# Recognition of a DUF2442 domain-containing protein by a nanobody

The site on this DUF2442 domain-containing protein, from the Terrabacteria group, poses a problem of mixed chemistry. Nonpolar and aromatic side chains lie among acids, bases and exposed backbone. A binder must cover the nonpolar surface while compensating the polar groups for the water it displaces.

Target sequence: MFEFNGIVYADTPEELLKITEAKVTGRKMMLLTFSSGEQRVFDAEILKGEVFEPLEDDTIFENFTIVHGVITWMNEEIDCAPEYMYDHSYPYSYEELA

Starting nanobody (VHH): QVQLVESGGGLVQPGGSLRLSCAASGFTSPIIAMGWYRQAPGKQRELVARFILGRYKRYADSVKGRFTISGDNAKNTVYLQMNSLKPEDTAVYYCNADSASGRSSAIADSYWGQGTQVTVSS

Predicted complex (target, then binder):
């Protein structure tokens, strides 16, 4: 354990939130499975700004990849942090929808 | 055979109200979201409102405070209450449903109704 810039760090990296599976479930909508096993629905309409404008093309949005637990588009030119996607998504429960 | 059955469109005067309904049937996987998009002549289809996971609601800025989306989760039905209607609300309104089906990343996992015309005219 050590301290840097007033922050205490563990000996190993923190358990980083990772996306293990993703599926496009509608226009700019994704069902995400996180490393915890939790599933959440992310509405990508919240992604604003010039960097995300290419995602308005459904072909680009649907052609994502998961690289080291991170959703990416356009050969990793566009990405979105798993923590951000988790914090701005809705809990998914099969039983609540059935 | 997936079906989205829409109702409630029509002609109304400015300041009036309409209520749209959309019932989904034939889904074999859970419905993740239902909602409404609209398309006016010469414009692209735009989001109006979404009812996500049977409880969370999102609206386009242009309709906030005037439109209310709600649902009956037991019947896979979503409603759009449209109040204080304006001529710029004139469009074909499309019901949309998104499913957690096992299909690949194609837009075809999203389902659309036939559309219902809403006309707001003096």
């Amino acid at each position: 354990m050590f301290e840097f810039n007033g922050i205490v760090y563990a000996d190993t990296p923190e358990e980083l939130l990772k996306i293990t599976e993703a599926k496009v479930t509608g226009r700019k909508m994704m069902l995400l499975t996180f490393s915890s096993g939790e599933q959440r629905v992310f509405d990508a309409e919240i992604l604003k700004g010039e960097v995300f404008e290419p995602l308005e093309d459904d072909t680009i949005f649907e052609n994502f990849t998961i690289v080291h637990g991170v959703i990416t588009w356009m050969n990793e030119e566009i990405d979105c942090a798993p923590e951000y996607m988790y914090d701005h998504s809705y809990p998914y429960s099969y039983e609540e929808l059935a | 055979q997936v079906q989205l059955v829409e109702s409630g469109g029509g002609l109304v005067q400015p300041g009036g109200s309409l209520r749209l309904s959309c019932a989904a049937s034939g889904f074999t996987s859970p419905i993740i979201a239902m909602g409404w998009y609209r398309q006016a002549p010469g414009k692209q289809r735009e989001l109006v409102a979404r009812f996500i996971l049977g409880r969370y609601k999102r609206y386009a800025d242009s309709v906030k405070g005037r439109f209310t989306i709600s649902g009956d989760n037991a019947k896979n039905t979503v409603y759009l209450q449209m109040n204080s209607l304006k001529p710029e609300d004139t469009a074909v309104y499309y019901c949309n449903a998104d499913s957690a089906s096992g299909r690949s990343s194609a837009i075809a996992d999203s389902y659309w109704g036939q559309g219902t015309q809403v006309t707001v005219s003096s």

Residues are numbered sequentially along each chain, not by an antibody scheme. All structures are computed, as is every verdict on whether binding rises, falls or holds; none is measured. Each candidate carries substitutions in the nanobody and is compared with the reference, the best design so far, which is initially the starting sequence.

## 1. G54K and Y56G

Both positions lie in CDR2. Binder G54 has no lasting contact with the target, while Y56 rests against target Y90. Computed binding goes down sharply, and the candidate cannot be placed reliably on the target. Removing the aromatic ring may cost a useful contact, or the loop may need the backbone freedom of glycine at 54; the pair does not separate these possibilities.

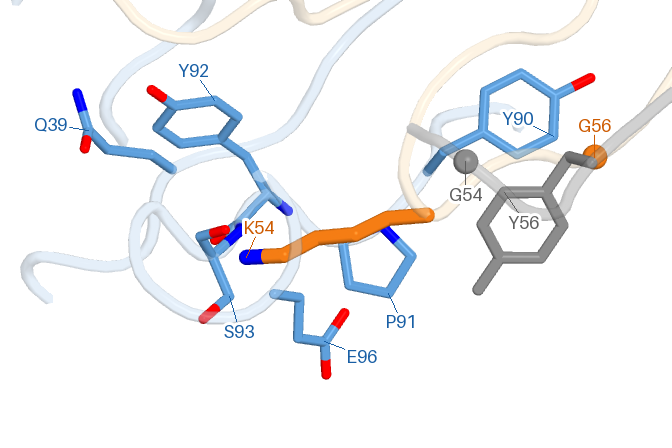
G54K and Y56G, laid onto the reference pose, with old side chains in gray, new ones in orange and target residues, including Y90, Y92 and E96, in blue. Here and below, any dashes link polar atoms that lie close in one sampled model; the discussion ignores those that don't recur across predictions.

## 2. R103N

Binder R103, in CDR3, only grazes target K23. With asparagine in its place, computed binding is essentially unchanged, and the reference stays. N103 is just as peripheral, which suggests that the arginine contributes little. Contacts gained elsewhere, including a backbone hydrogen bond between binder A108 and target V24, bring no net benefit.

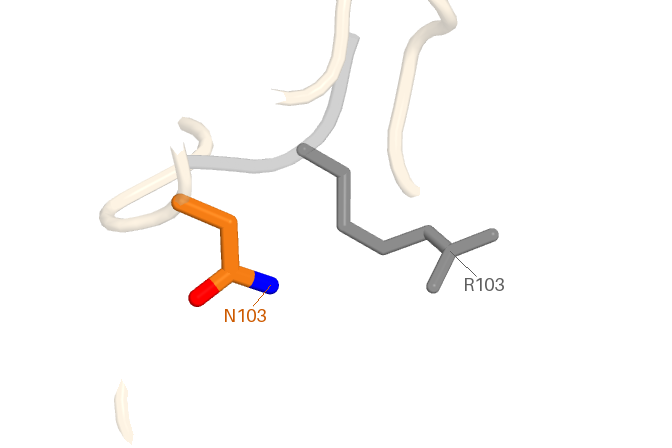
R103N, with the reference laid onto the new pose and no target residue near enough to draw.

## 3. R58Y

In CDR2, binder R58 forms a salt bridge with target D43. Tyrosine lowers computed binding and is not kept. No dependable model of the complex emerges, but a rigid phenol probably cannot meet the target carboxylate as the arginine does.

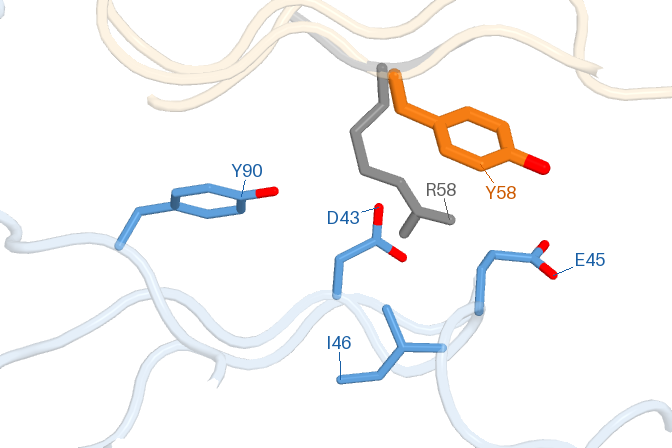
R58Y, laid onto the reference pose, beside target D43, E45, I46 and Y90.

## 4. D109N and S110N

These CDR3 neighbors make only light contact: binder D109 with target T25, and binder S110 with target G26 and R27. Computed binding goes up by a large margin, and the candidate becomes the reference.

Binder N110 now sits firmly against target G26 and R27, while N109 skims target V24 and T25. Binder I52 also gains contact with target D43. The longer amide at 110 may fill space that serine leaves open, and removing the charge at 109 may ease repulsion from nearby target D58. Either substitution, or both, could be responsible.

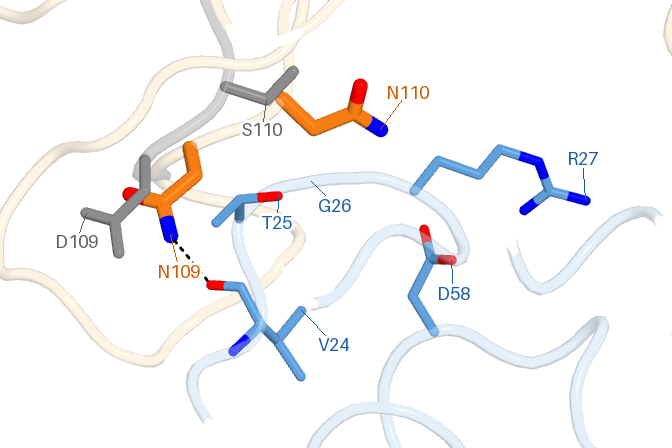
D109N and S110N with target V24, T25, G26, R27 and D58.

## 5. L53S and Y56G

Binder L53, in CDR2, nestles among target V41, Y90, Y92 and L97, and binder Y56 also meets target Y90. The result is a steep fall in computed binding, with no trustworthy pose. Together the substitutions strip much of the nonpolar surface from this loop, a likely cause. Y56G is shared with candidate 1, but neither candidate isolates it.

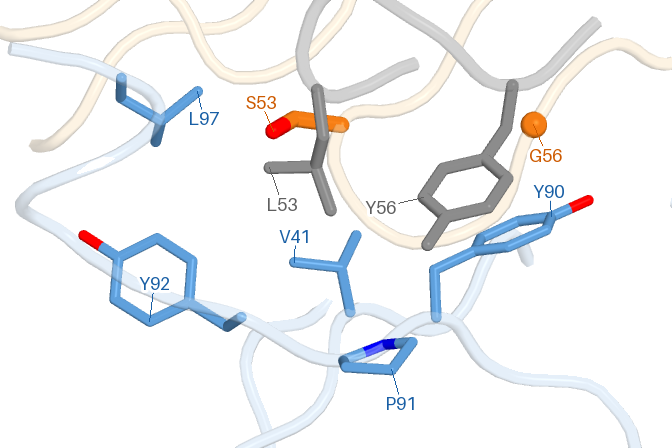
L53S and Y56G, laid onto the reference pose, with target V41, Y90, Y92 and L97.

## 6. I52L and R55V

Within CDR2, binder I52 contacts target D43 and Y90, and binder R55 forms a salt bridge with target E96. Computed binding drops far below that of the reference, and the binding geometry becomes uncertain. Valine cannot keep the ion pair. Leucine preserves the volume of isoleucine but moves its branch point, which may also spoil a close fit.

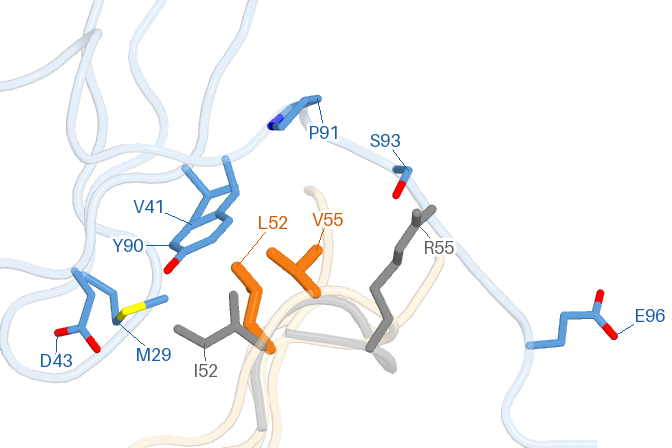
I52L and R55V with target M29, V41, D43, Y90 and E96.

## 7. R58Y

This substitution is now made alongside N109 and N110, in a reference where binder R58 pairs with target D43 and also lies against target I46 and Y90. Computed binding goes down heavily, and no well-defined complex is found. Tyrosine is thus disfavored in two backgrounds, which strengthens the inference that it is a poor partner for the surface around target D43.

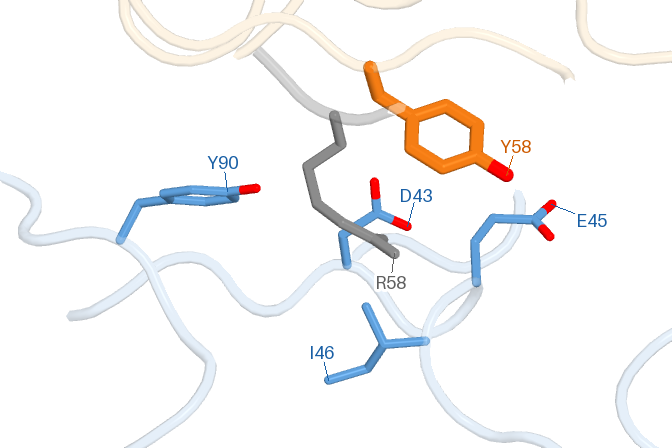
R58Y with target D43, E45, I46 and Y90.

## 8. Y56W and I107K

Binder Y56 in CDR2 leans on target Y90, whereas binder I107 in CDR3 just brushes target E62. A large loss of computed binding follows, leaving the pose unresolved. The indole may be too bulky for the space beside target Y90, or lysine may disturb the conformation of CDR3. Any attraction between that lysine and target E62 is not enough to rescue the pair.

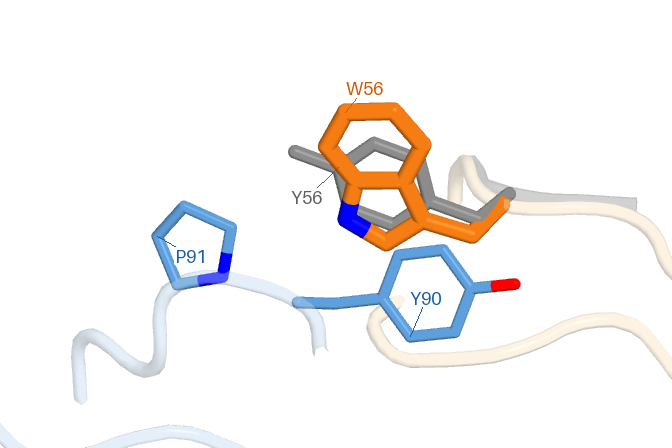
Y56W, laid onto the reference pose, beside target Y90 and P91.

## 9. R50W and S104T

Binder R50, in CDR2, forms a salt bridge with target D43, lies against target M29 and D43, and hydrogen-bonds to the backbone of target R27. Binder S104, in CDR3, has no persistent partner. Computed binding falls steeply, and the model settles on no credible arrangement. R50W is the likelier cause, since tryptophan reproduces neither the charge nor the hydrogen-bond geometry of a guanidinium group, although S104T cannot be excluded.

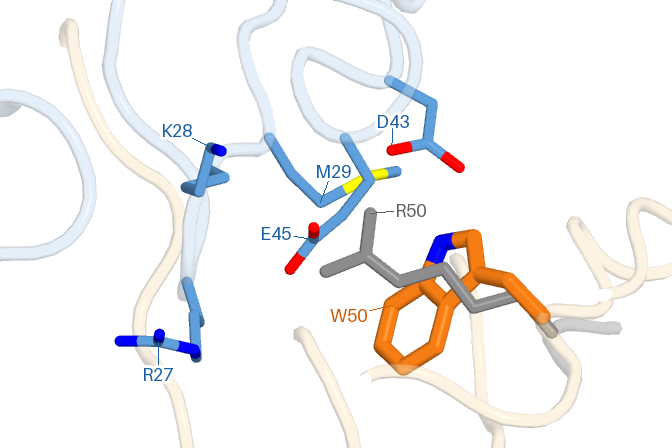
R50W, laid onto the reference pose, with target R27, K28, M29, D43 and E45.

## 10. I52F

Phenylalanine replaces the CDR2 isoleucine that touches target D43 and Y90. Computed binding goes down, so I52 stays. The nanobody adopts a different pose, in which F52 meets target M29 and V41. The ring probably does not fit the original space, suggesting that shape matters here as well as hydrophobicity.

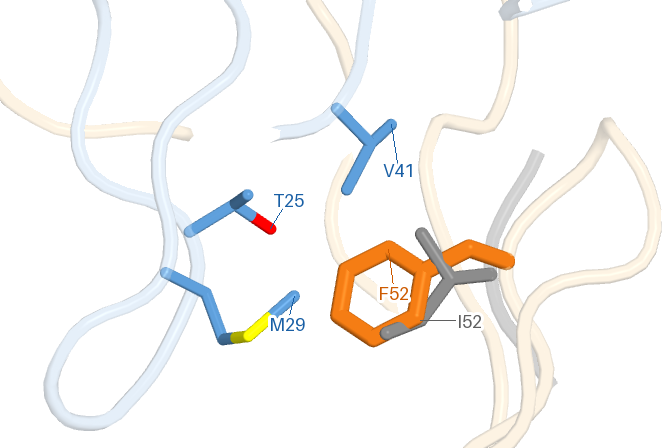
I52F, with the reference laid onto the new pose, near target T25, M29 and V41.

## 11. S105L

Binder S105, in CDR3, makes a glancing contact with target E62. Leucine leaves computed binding about level and is not carried forward. L105 does lie against target E21, A22, K23 and L31, and binder A108 gains contact with target K23 and T25. The contacts do not explain why this added packing brings no gain.

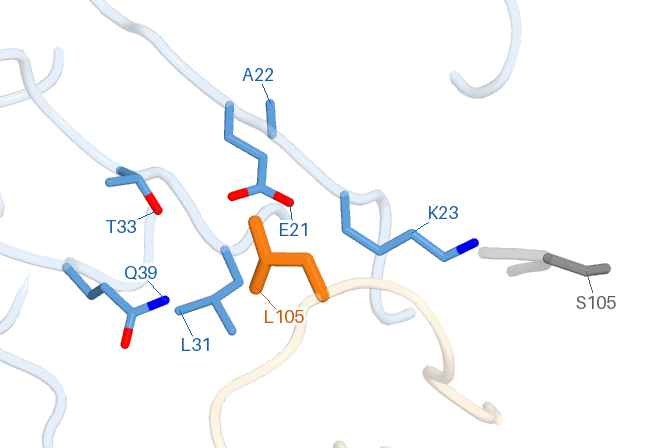
S105L, with the reference laid onto the new pose, near target E21, A22, K23 and L31.

## 12. D98E and S105Q

Both substitutions lengthen CDR3 side chains. Binder D98 sits against target T25 and G26, while binder S105 scarcely reaches target E62. Computed binding is much lower, and the candidate has no reliable placement. Because position 105 accepts leucine, suspicion falls on the extra methylene at 98, close to the target backbone, though glutamine at 105 is not tested alone.

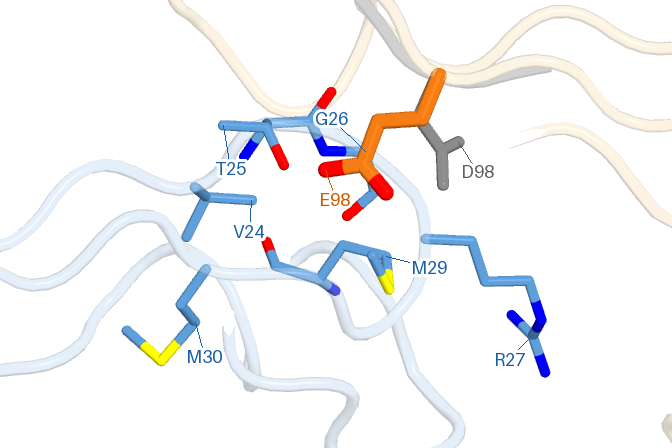
D98E, laid onto the reference pose, with target T25, G26, R27 and M29.

## 13. R58H and D98N

Binder R58 in CDR2 forms its ion pair with target D43 and touches target I46 and Y90; binder D98 in CDR3 covers target T25 and G26. Computed binding goes up, and both substitutions enter the reference.

H58 hydrogen-bonds to target D43 and contacts target E45 and I46, while N98 keeps the contacts of the aspartate. Binder S104 and S105 gain hydrogen bonds to the backbone of target V24, and S104 also meets target K23. Binder I32 loses contact with target T25, as does binder L53 with target Y90.

A salt bridge at 58 therefore appears dispensable when a compact side chain still engages the acid. At 98, an amide of nearly the same shape should be cheaper to bury than a carboxylate. The share of each substitution is unknown.

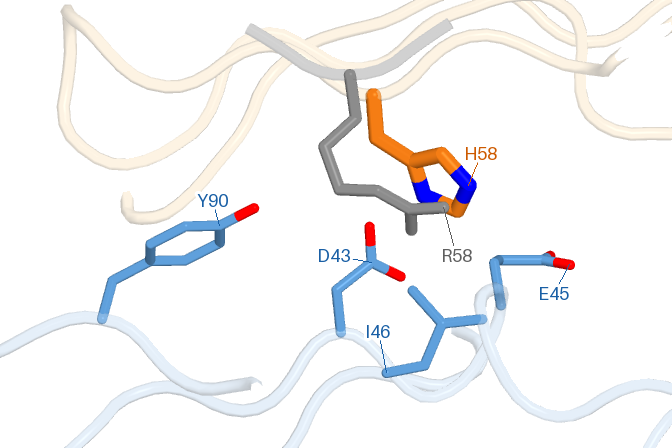
R58H with target D43, E45, I46 and Y90.

## 14. L53W and A100S

Binder L53 in CDR2 fits against target V41, Y92 and L97, and binder A100 in CDR3 lightly touches target K23, T25 and Y92. This pair sends computed binding sharply down.

Of the leucine's partners, W53 keeps only target L97, while S100 remains marginal to target K23 and Y92. Binder I32 regains target T25, but binder R50 and H58 lose their packing against target D43 and E45, respectively. The indole may be too large for the leucine's niche and so loosen the rest of CDR2, although the serine could contribute.

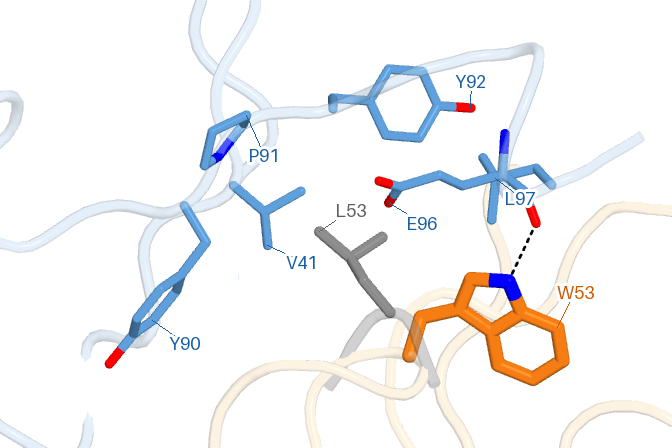
L53W with target V41, Y90, Y92 and L97.

## 15. A100D

The methyl group of binder A100, in CDR3, is only just within reach of target K23, T25 and Y92. Aspartate raises computed binding, making this candidate the reference.

D100 forms a salt bridge with target K23 and lies against target Y92, to which it also hydrogen-bonds. Binder I32 gains contact with target T25, and binder N98 with target M29. The gain belongs to this single substitution, probably because one short carboxylate can satisfy both a lysine ammonium and a tyrosine hydroxyl.

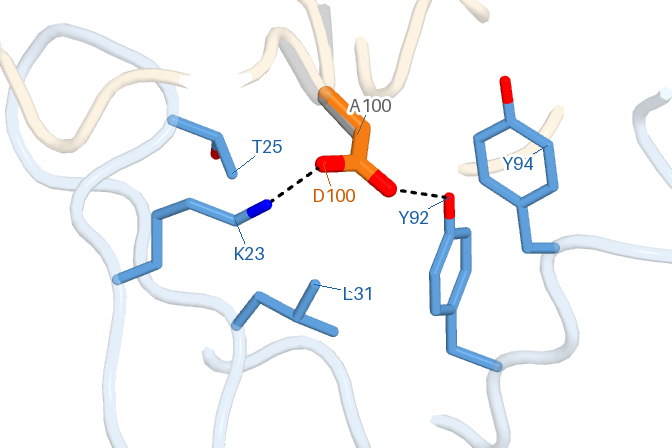
A100D with target K23, T25, L31, Y92 and Y94.

## 16. S99N and R103E

In CDR3, binder S99 shares a backbone-to-backbone hydrogen bond with target T25, and binder R103 grazes target K23 and V24. Computed binding holds roughly steady, and the reference is retained. Both new residues keep these contacts, though binder N110 loses a hydrogen bond to the backbone of target R27. A main-chain bond need not depend on the side chain, and position 103 seems too peripheral for its charge to matter much.

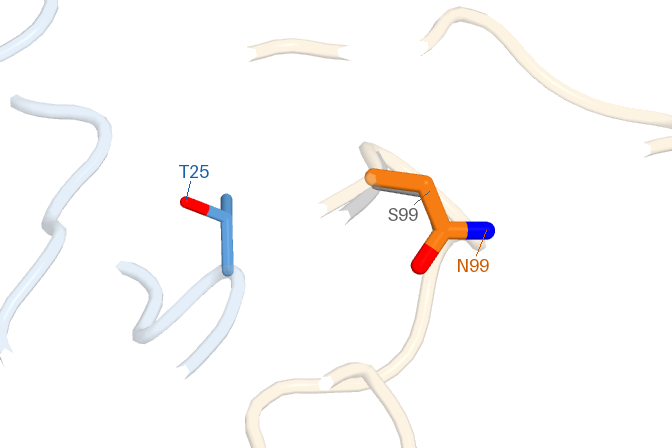
S99N beside target T25.

## 17. I52L and H58K

In CDR2, binder I52 touches target M29, D43 and Y90, while binder H58 hydrogen-bonds to target D43 and contacts target E45 and I46. Computed binding goes down greatly, with no convincing pose. I52L also accompanies the loss in candidate 6, pointing to a need for the shape of isoleucine, but it is never tested alone. Flexible lysine may also fail to reproduce the fit of the histidine ring.

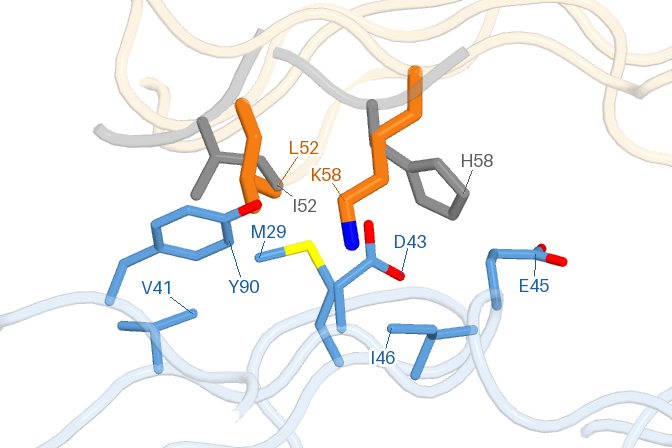
I52L and H58K with target M29, V41, D43, E45, I46 and Y90.

## What the target asks of a binder

The best design is candidate 15, which carries R58H, D98N, A100D, D109N and S110N. Its computed binding is far above that of the starting nanobody, and its interface is predicted with confidence.

Final sequence: QVQLVESGGGLVQPGGSLRLSCAASGFTSPIIAMGWYRQAPGKQRELVARFILGRYKHYADSVKGRFTISGDNAKNTVYLQMNSLKPEDTAVYYCNANSDSGRSSAIANNYWGQGTQVTVSS

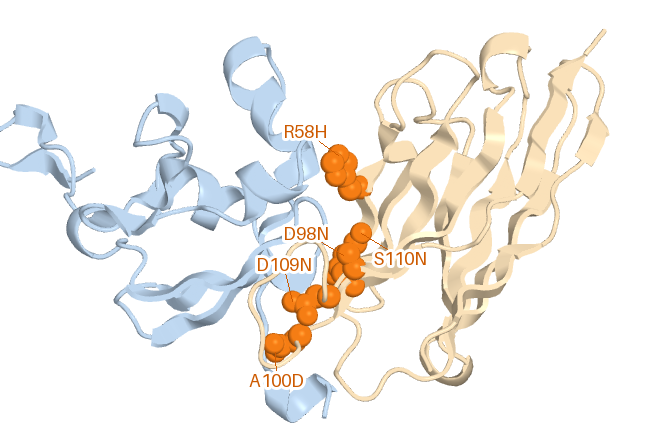
The whole final complex, with the target in pale blue, the binder in pale orange and side chains that differ from the start as orange spheres.

The predictions favor a closely fitted nonpolar core. Binder P30, I32, I52, L53 and Y56 together cover target M29, V41, Y90, Y92, Y94 and L97, with isoleucine preferred at 52 and, on the evidence of paired substitutions, leucine at 53 and tyrosine at 56. Beside this core, target D43 is best served by arginine at binder position 50 and a hydrogen-bonding histidine at 58. Binder framework residues Y37, L47 and W112, never varied, extend the interface over target R27 and E45.

In CDR3, the predictions favor short polar side chains along target K23 to R27: neutral amides at binder positions 98, 109 and 110, and aspartate at 100, where target K23 and Y92 offer it partners. Binder positions 99, 103 and 105 accept some changes without benefit.

The predictions argue against phenylalanine at binder position 52 and tyrosine at 58. With less certainty, because the substitutions come in pairs, they also disfavor tryptophan at 50, 53 or 56, truncation at 53 or 56, leucine at 52, loss of G54 or R55, and a longer acid at 98.